Designing an antibody against ribonuclease P protein component 1

The target is ribonuclease P protein component 1 from Methanococcus aeolicus, part of the enzyme that trims transfer RNA precursors. The site spans strands, helices and loops, mixing hydrophobic and charged side chains.

Target sequence: MITPYNILRHELIGLDVEITQSTNKSLVGLKGKIVYETRNTINIERFDNSKEVMIPKDIAVFKFKLNEEYIEVIGELLMGRPEDRLKRKIKNIYPY

Starting antibody Fv: VH: QITLKESGPTLVKPTQTLTLTCTVSGFSVSDFSIHWIRQPPGKALEWLGVIFIFDVKLYNAAFMSRLTITKDNSKNQVVLTMNNMDPVDTATYYCARKGKGELSLAYWGQGTLVTVSS VL: DIQMTQSPSSLSASVGDRVTITCKASQDIYDELAWYQQKPGKAPKLLIYDASTRQTGVPDRFSGSGYGTDFTFTISSLQPEDIATYFCQQYDSFPYTFGQGTKLEIK

In silico complex, binder last:
Amino acid sequence: MITPYNILRHELIGLDVEITQSTNKSLVGLKGKIVYETRNTINIERFDNSKEVMIPKDIAVFKFKLNEEYIEVIGELLMGRPEDRLKRKIKNIYPY
Amino acid sequence: QITLKESGPTLVKPTQTLTLTCTVSGFSVSDFSIHWIRQPPGKALEWLGVIFIFDVKLYNAAFMSRLTITKDNSKNQVVLTMNNMDPVDTATYYCARKGKGELSLAYWGQGTLVTVSS
Amino acid sequence: DIQMTQSPSSLSASVGDRVTITCKASQDIYDELAWYQQKPGKAPKLLIYDASTRQTGVPDRFSGSGYGTDFTFTISSLQPEDIATYFCQQYDSFPYTFGQGTKLEIK
């Protein structure tokens, strides 16, 4: 189950990600590694062609691989400055 | 032109269920989250909850036992249901939408006053 | 829940005055704060978001600043149409919470 606690305080760069739902249907199923993040966007380097795509956070649902677990997050919940999230203490990023 | 409009009963008896509908135009409820907020007369605004794209919901814990938010993408509507109304629930109820690319509430309906009394 | 405390609760000023309203959060909300204007019988109108960014169409006399827990909203030169109640709101964490408001009147 997606919860706001799982990923809101975690660095996103370097994570493997899949877009599972989006208001832009052509993005559904996109898989790659996050290489850059702004307040409102993430950039994903696609596994299939190595091209970088900039994705607005608030149009998609993202599935992240964290160690041996998958966590699905509504992208709107990831909005905000990445440097502010990195300053926060890391909390448990797994479901209870 | 982005608009939101709340509709529903203006008078509800204690213990009854309130149902309010937020009808939007200029955008689709499938593309944006919709928030519900209320304002008791002369008091601060209270956030009630949100329905995100793809029907994920979050409720204020103070209301979550009696609050339901649903949506109908085909009618471009979001529905608030609040059970077991009490006179302290008398307030103006608003639906609101965030701005594009940011989280603040940029667009508000005009609000509808709901009075809860015998 | 994050408590938002505004000061002052009411304010009387003359046209042309510089007006300052403050908002304190009970915990760090970074820059995730908005300021709204609300006139009697009307819905809130967003003026400032992300602590300091002016919403499109909002006049230059409105500004905001702050980071962390202490935030300031300023009207550089008060106009007659600025009579309203002003609220801060945090959106760092759920539930979203609002300040109690500052009622601004013209002398």

Binder residues carry H: for the heavy chain or L: for the light chain, while target residues have no prefix. Numbering runs sequentially along each chain, without an antibody numbering scheme. All structures and outcomes here come from computation, not experiment. Each step modifies the current lead, the best design so far, and only improvements carry forward.

Problem: Would the binder bind better or worse after L:Y30F, L:S93D and L:F94Y?

Solution: Better, by prediction, making this the current lead. In CDR-L1, L:Phe30 keeps tyrosine's contacts with Asp84 and Arg88 and adds Lys87. In CDR-L3, L:Asp93 reaches the oppositely charged Lys91, while L:Tyr94 still rests against Leu77. No single substitution can take the credit.

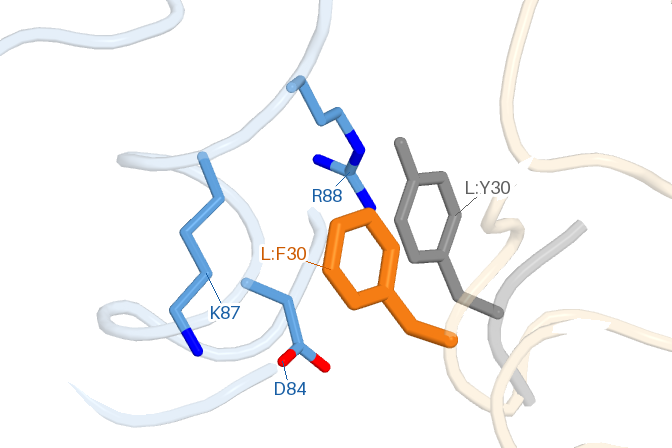
L:Y30F beside Asp84, Lys87 and Arg88, with the old side chain gray, the new orange and target residues blue. Only one of the repeated predictions is pictured each time, with dashes for its possible hydrogen bonds; only those that persist from model to model count as bonds in the text.

Problem: Do H:I53L, H:K100R and L:D92E strengthen binding?

Solution: No, predicted binding stays about the same. In CDR-H2, H:Leu53 touches Thr23 as well as Ile59, while H:Arg100 in CDR-H3, like lysine, finds no steady partner. L:Glu92 keeps the CDR-L3 salt bridge to Arg88, but L:Glu32 loses its own.

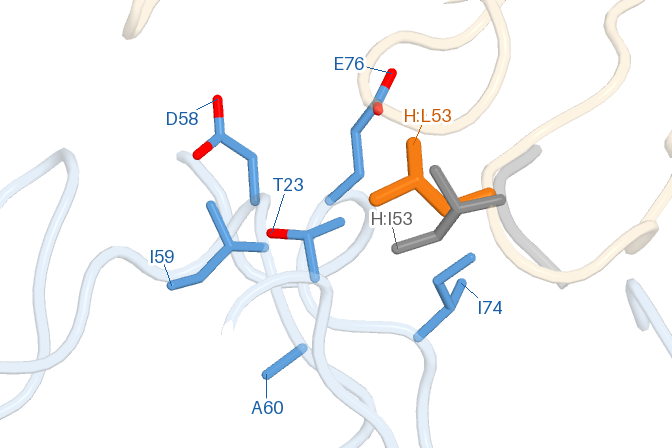
H:I53L near Thr23 and Ile59.

Problem: Is the variant with H:I53L, H:E102Q and L:D92E a stronger binder than the current lead, or a weaker one?

Solution: Neither; it is predicted to bind equivalently. Leucine again adds Thr23, and L:Glu92 preserves the Arg88 pairing. Position H:102 only grazes Met79, charged or not.

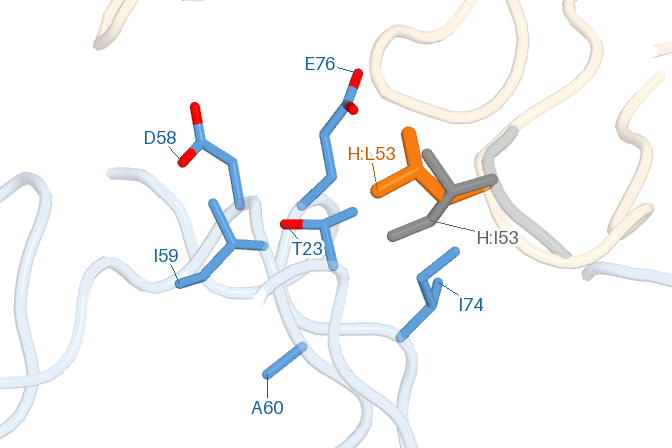
H:I53L with Thr23, Ile59 and Ile74.

Problem: Do H:Y59E and H:G101Y give better affinity than the current lead has?

Solution: No, about equal predicted affinity. H:Glu59 gives up tyrosine's contact with the target's Tyr96, which H:Val56 picks up. H:Tyr101 retains glycine's backbone hydrogen bond to Asn40 but loses that to Asp58.

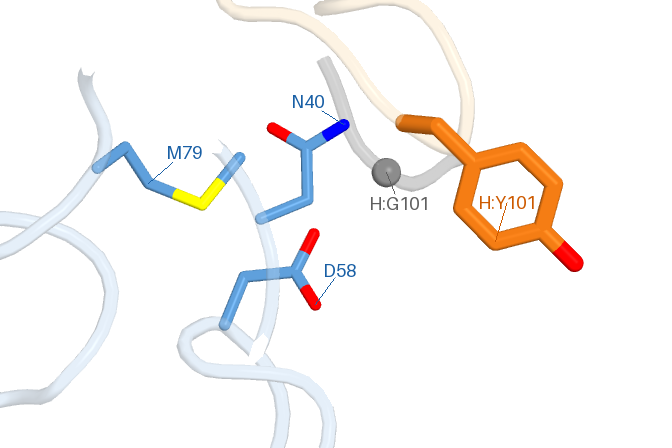
H:G101Y near Asn40, Asp58 and Met79.

Problem: Would binding be better or worse after L:F30R and L:E32D?

Solution: Far worse, by prediction. L:Arg30 pairs with Asp84 but abandons the ring's packing against Lys87 and Arg88, placing positive charge beside the latter. These costs may outweigh the salt bridge that L:Asp32 adds to Arg39.

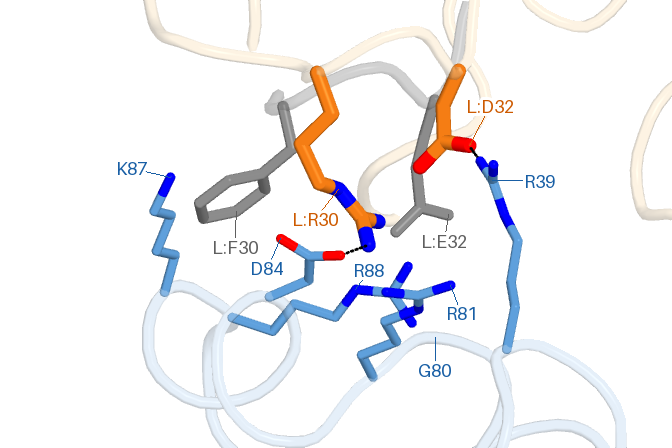
L:F30R and L:E32D among Arg39, Asp84, Lys87 and Arg88.

Problem: Do H:K98N, H:K100N and L:D92Q strengthen binding?

Solution: No, predicted binding gets far weaker. Neutral amides cannot reproduce the salt bridges from H:Lys98 to Asp58 and L:Asp92 to Arg88. That is only a possible cause, since the complex cannot be modelled reliably.

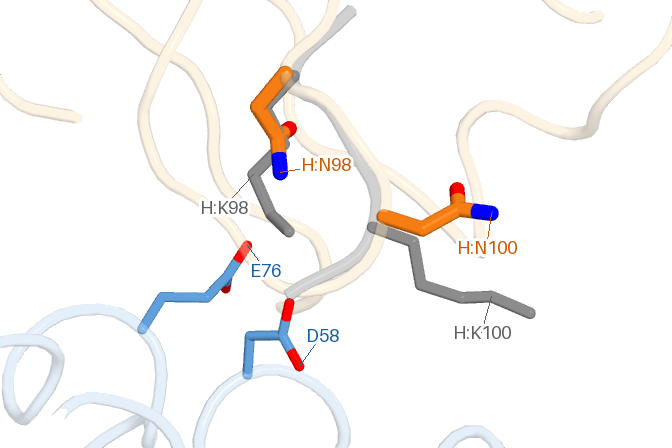
H:K98N and H:K100N with Asp58 and Glu76.

Problem: Do H:D31E, H:E102R and L:D93S make a stronger binder or a weaker one?

Solution: Neither; computed binding is equivalent. H:Glu31 loosens the CDR-H1 contact with Thr23, and H:102 stays peripheral despite its reversed charge. L:Ser93 trades contact with Lys91 for a hydrogen bond to the Lys89 backbone.

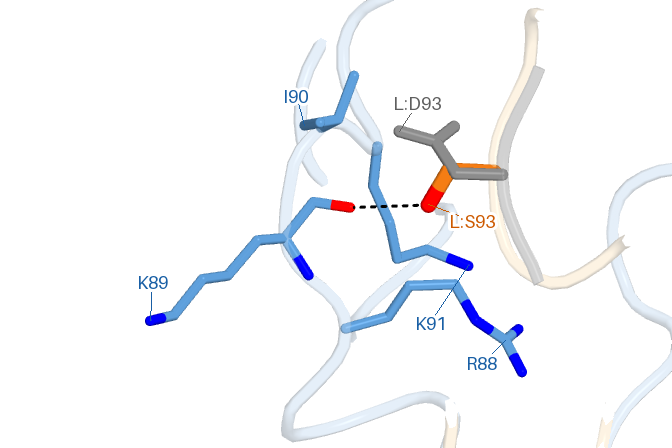
L:D93S near Lys89 and Lys91.

Problem: Do L:F30Y and L:D93S give better affinity?

Solution: No, poorer predicted affinity, although L:Tyr30 adds hydrogen bonds to the backbone of Lys87 and Arg88. L:Ser93 hardly reaches Lys91, and several contacts elsewhere disappear. Since the previous step tolerates this serine, suspicion falls on tyrosine, though neither substitution is tested alone.

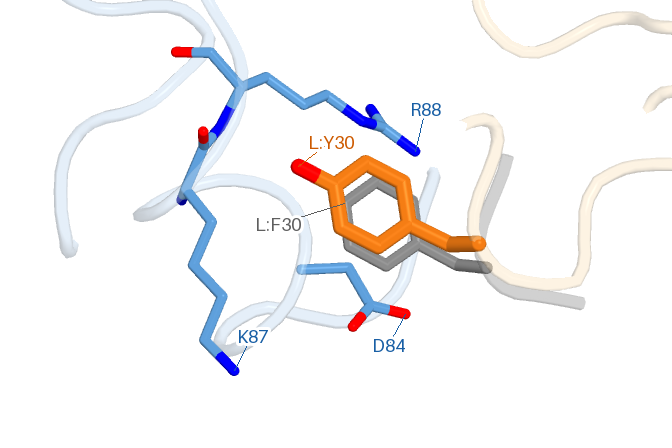
L:F30Y beside Asp84, Lys87 and Arg88.

Problem: Would the binder bind better or worse after H:F52M, H:K98S and L:I29V?

Solution: Neither, it is expected to be similar. H:Met52 holds Ile74 and Glu76 but releases Leu77, H:Ser98 loses the Asp58 salt bridge, and L:29 stays outside the interface. New packing elsewhere, including H:Ile53 against Ile74, may compensate.

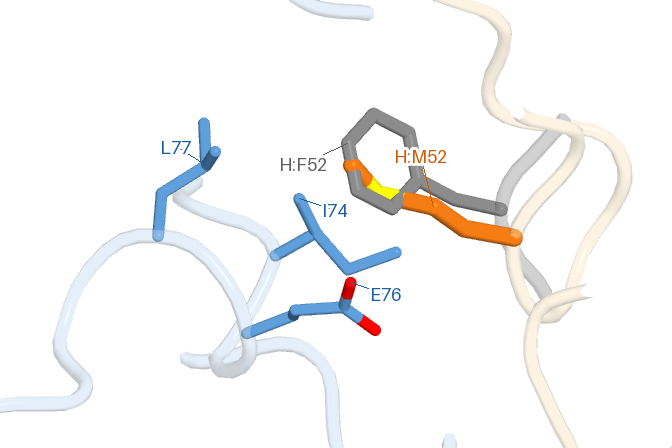
H:F52M beside Ile74, Glu76 and Leu77.

Problem: Do H:H35A and H:G101K strengthen binding?

Solution: No, modelled binding stays about the same. H:His35 only brushes Glu76, so alanine has little to lose. H:Lys101 keeps the Asn40 hydrogen bond, though not the Asp58 one. Bonding through the backbone may explain why this position accepts both lysine and tyrosine.

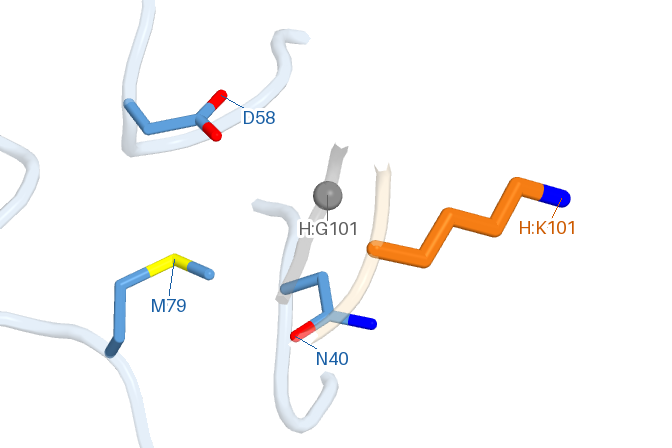
H:G101K near Asn40, Asp58 and Met79.

Problem: Is the variant with H:K57V, L:F30D and L:D31L stronger or weaker?

Solution: A far weaker binder, by prediction, and its pose shifts. L:Asp30 replaces ring packing with an Arg81 salt bridge, but sits near the similarly charged Asp84. L:Leu31 touches Arg39 without the former salt bridge, and the H:57 backbone bond moves from Tyr96 to Asn92.

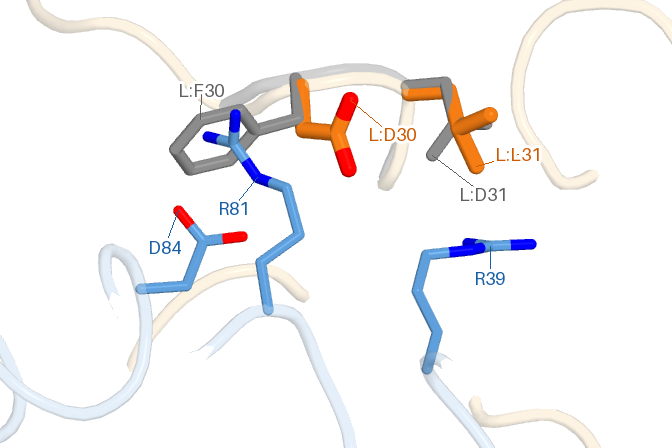
L:F30D and L:D31L near Arg39, Arg81 and Asp84, with the old binder overlaid on the new pose.

Problem: Do H:K57V and H:E102I give better affinity?

Solution: No, predicted affinity is probably poorer. H:Val57 loses the backbone hydrogen bond to Tyr96, while H:Ile102 remains marginal. These contacts alone do not establish a cause.

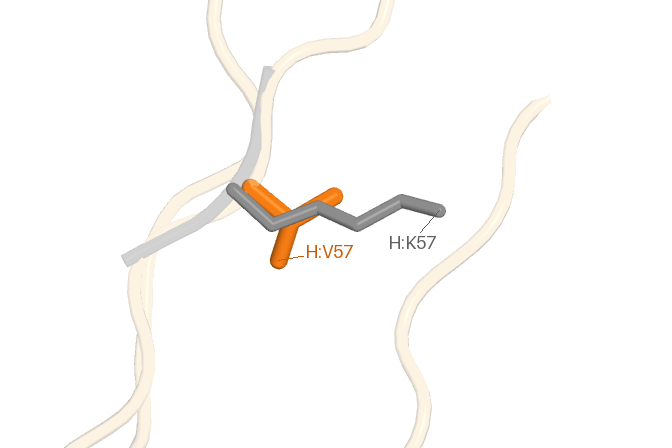
H:K57V, with no target residue close enough to draw.

Problem: Would binding be better or worse after H:V56I and H:K57Q?

Solution: Neither, it is predicted to be similar. In CDR-H2, H:Ile56 preserves valine's hydrophobic contacts with Ile74 and Pro95. H:Gln57 also loses the Tyr96 bond, suggesting that this loss alone cannot explain the previous step.

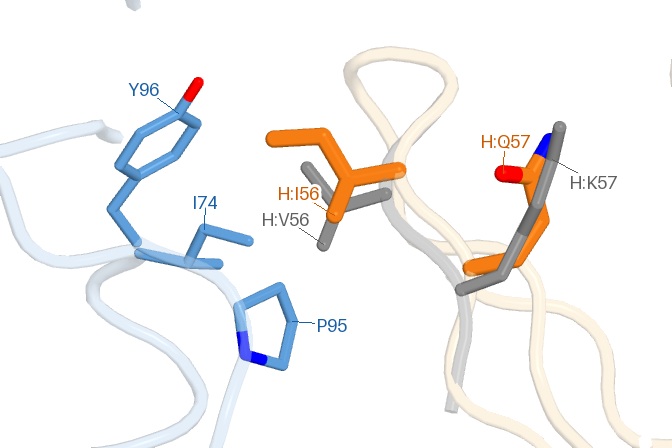
H:V56I and H:K57Q near Ile74, Pro95 and Tyr96.

Problem: Do H:D31Y, H:Y59V and L:D50Y strengthen binding?

Solution: No, computed binding stays about the same. H:Tyr31 still meets Thr23, while the smaller H:Val59 scarcely reaches Tyr96. In CDR-L2, L:Tyr50 lies against Arg39, perhaps making up for the salt bridge it removes.

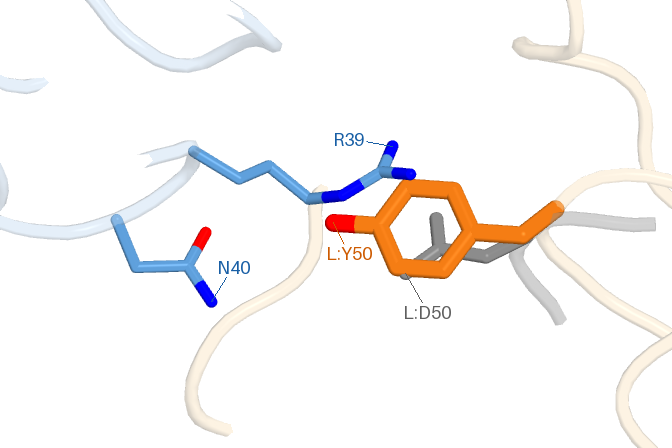
L:D50Y beside Arg39 and Asn40.

Problem: Do H:K98I and L:Y94A make a stronger binder or a weaker one?

Solution: A weaker one, by prediction. H:Ile98 forfeits the Asp58 salt bridge, and L:Ala94 leaves Leu77 for the target's Asn92 and Tyr94. Because the H:Ser98 variant tolerates losing that bridge, the missing ring or a poorly suited isoleucine may be responsible.

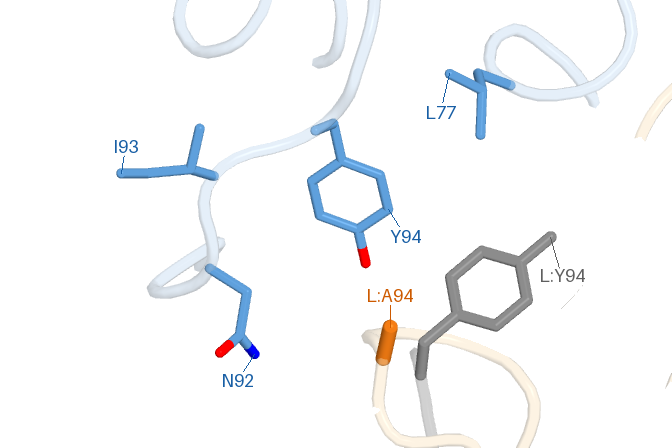
L:Y94A among the target's Leu77, Asn92, Ile93 and Tyr94.

Problem: Do H:I53L and L:Y96R give better affinity?

Solution: Yes, better predicted affinity, and both join the current lead. H:Leu53 adds Thr23 to its Ile59 contact, while L:96 in CDR-L3 has no steady target partner before or after. Leucine makes the same contacts in two neutral steps, so contacts leave this gain unexplained.

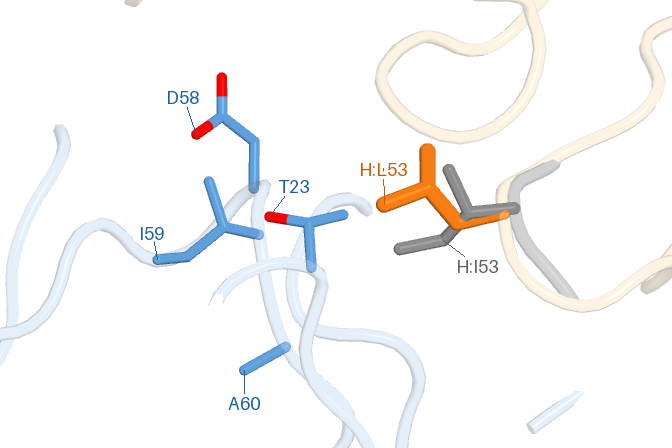
H:I53L near Thr23, Asp58, Ile59 and Ala60.

Problem: Would the binder bind better or worse after H:L103K, L:F30W and L:Y94L?

Solution: Far worse, by prediction. In CDR-H3, H:Lys103 loses leucine's packing against Glu76 and brings positive charge near Arg88, while L:Leu94 loses steady contact with the target. L:Trp30 retains the ring contacts and hydrogen-bonds to Asp84, so the other two seem likelier causes.

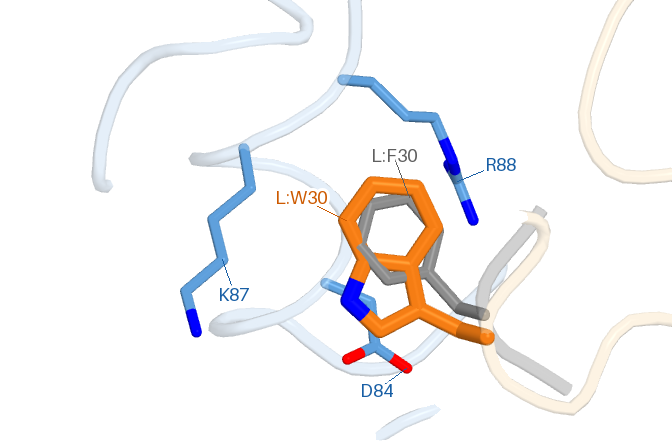
L:F30W beside Asp84, Lys87 and Arg88.

Problem: Do H:F52M and L:D92E strengthen binding?

Solution: Yes, predicted binding strengthens greatly, and both are kept. The longer L:Glu92 forms salt bridges with Lys91 as well as Arg88, plus a backbone hydrogen bond to Lys91. Flexible H:Met52 keeps Ile74 and Glu76 while releasing Leu77. Each appears earlier in neutral combinations, so the gain may depend on their pairing or on the updated lead.

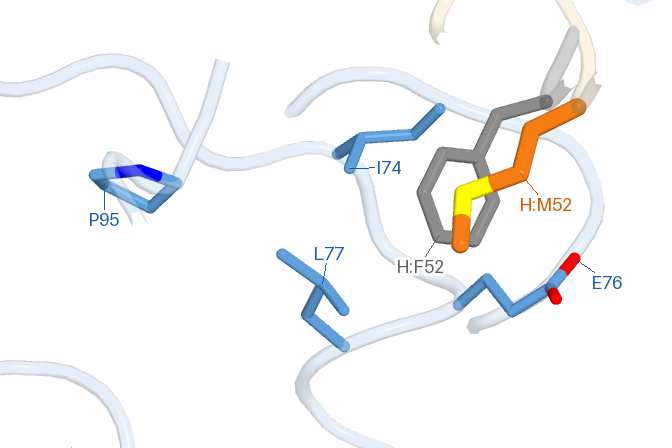
H:F52M near Ile74, Glu76, Leu77 and Pro95.

This last design is the best overall and is predicted to bind far better than the start. It carries H:F52M, H:I53L, L:Y30F, L:D92E, L:S93D, L:F94Y and L:Y96R.

Final sequence: VH: QITLKESGPTLVKPTQTLTLTCTVSGFSVSDFSIHWIRQPPGKALEWLGVIMLFDVKLYNAAFMSRLTITKDNSKNQVVLTMNNMDPVDTATYYCARKGKGELSLAYWGQGTLVTVSS VL: DIQMTQSPSSLSASVGDRVTITCKASQDIFDELAWYQQKPGKAPKLLIYDASTRQTGVPDRFSGSGYGTDFTFTISSLQPEDIATYFCQQYEDYPRTFGQGTKLEIK

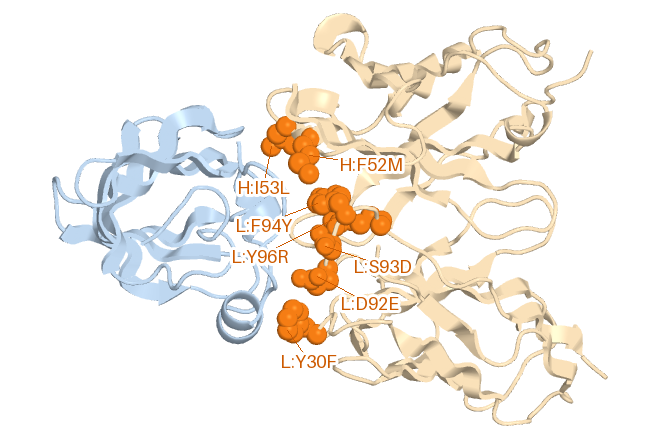
The final complex, with the target pale blue, the binder pale orange and substituted side chains as orange spheres.

The predictions favor hydrophobic CDR-H2 side chains over the target's strands and neighboring residues: H:Met52 and H:Val56 at Ile74, H:Leu53 at Thr23 and Ile59, and H:Phe54 at Val61. Nearby, H:Ser33 hydrogen-bonds to Glu76, H:Leu103 covers Met79, H:Lys98 pairs with Asp58, and the H:101 backbone holds Asn40.

On the light chain, they favor acids facing the target's basic loops: L:Asp31 and L:Asp50 at Arg39, L:Glu32 at Arg88, and L:Glu92 reaching both Arg88 and Lys91. Rings complete the interface, with L:Phe30 against Asp84, Lys87 and Arg88, and L:Tyr94 against Leu77 and Ile93.

Because substitutions come in groups, the warnings are inferences. The predictions disfavor either charge at L:30, where acidic and basic target residues meet, as well as positive charge near Arg88, losing the ring at L:94, and neutralizing H:98, H:100 and L:92 together.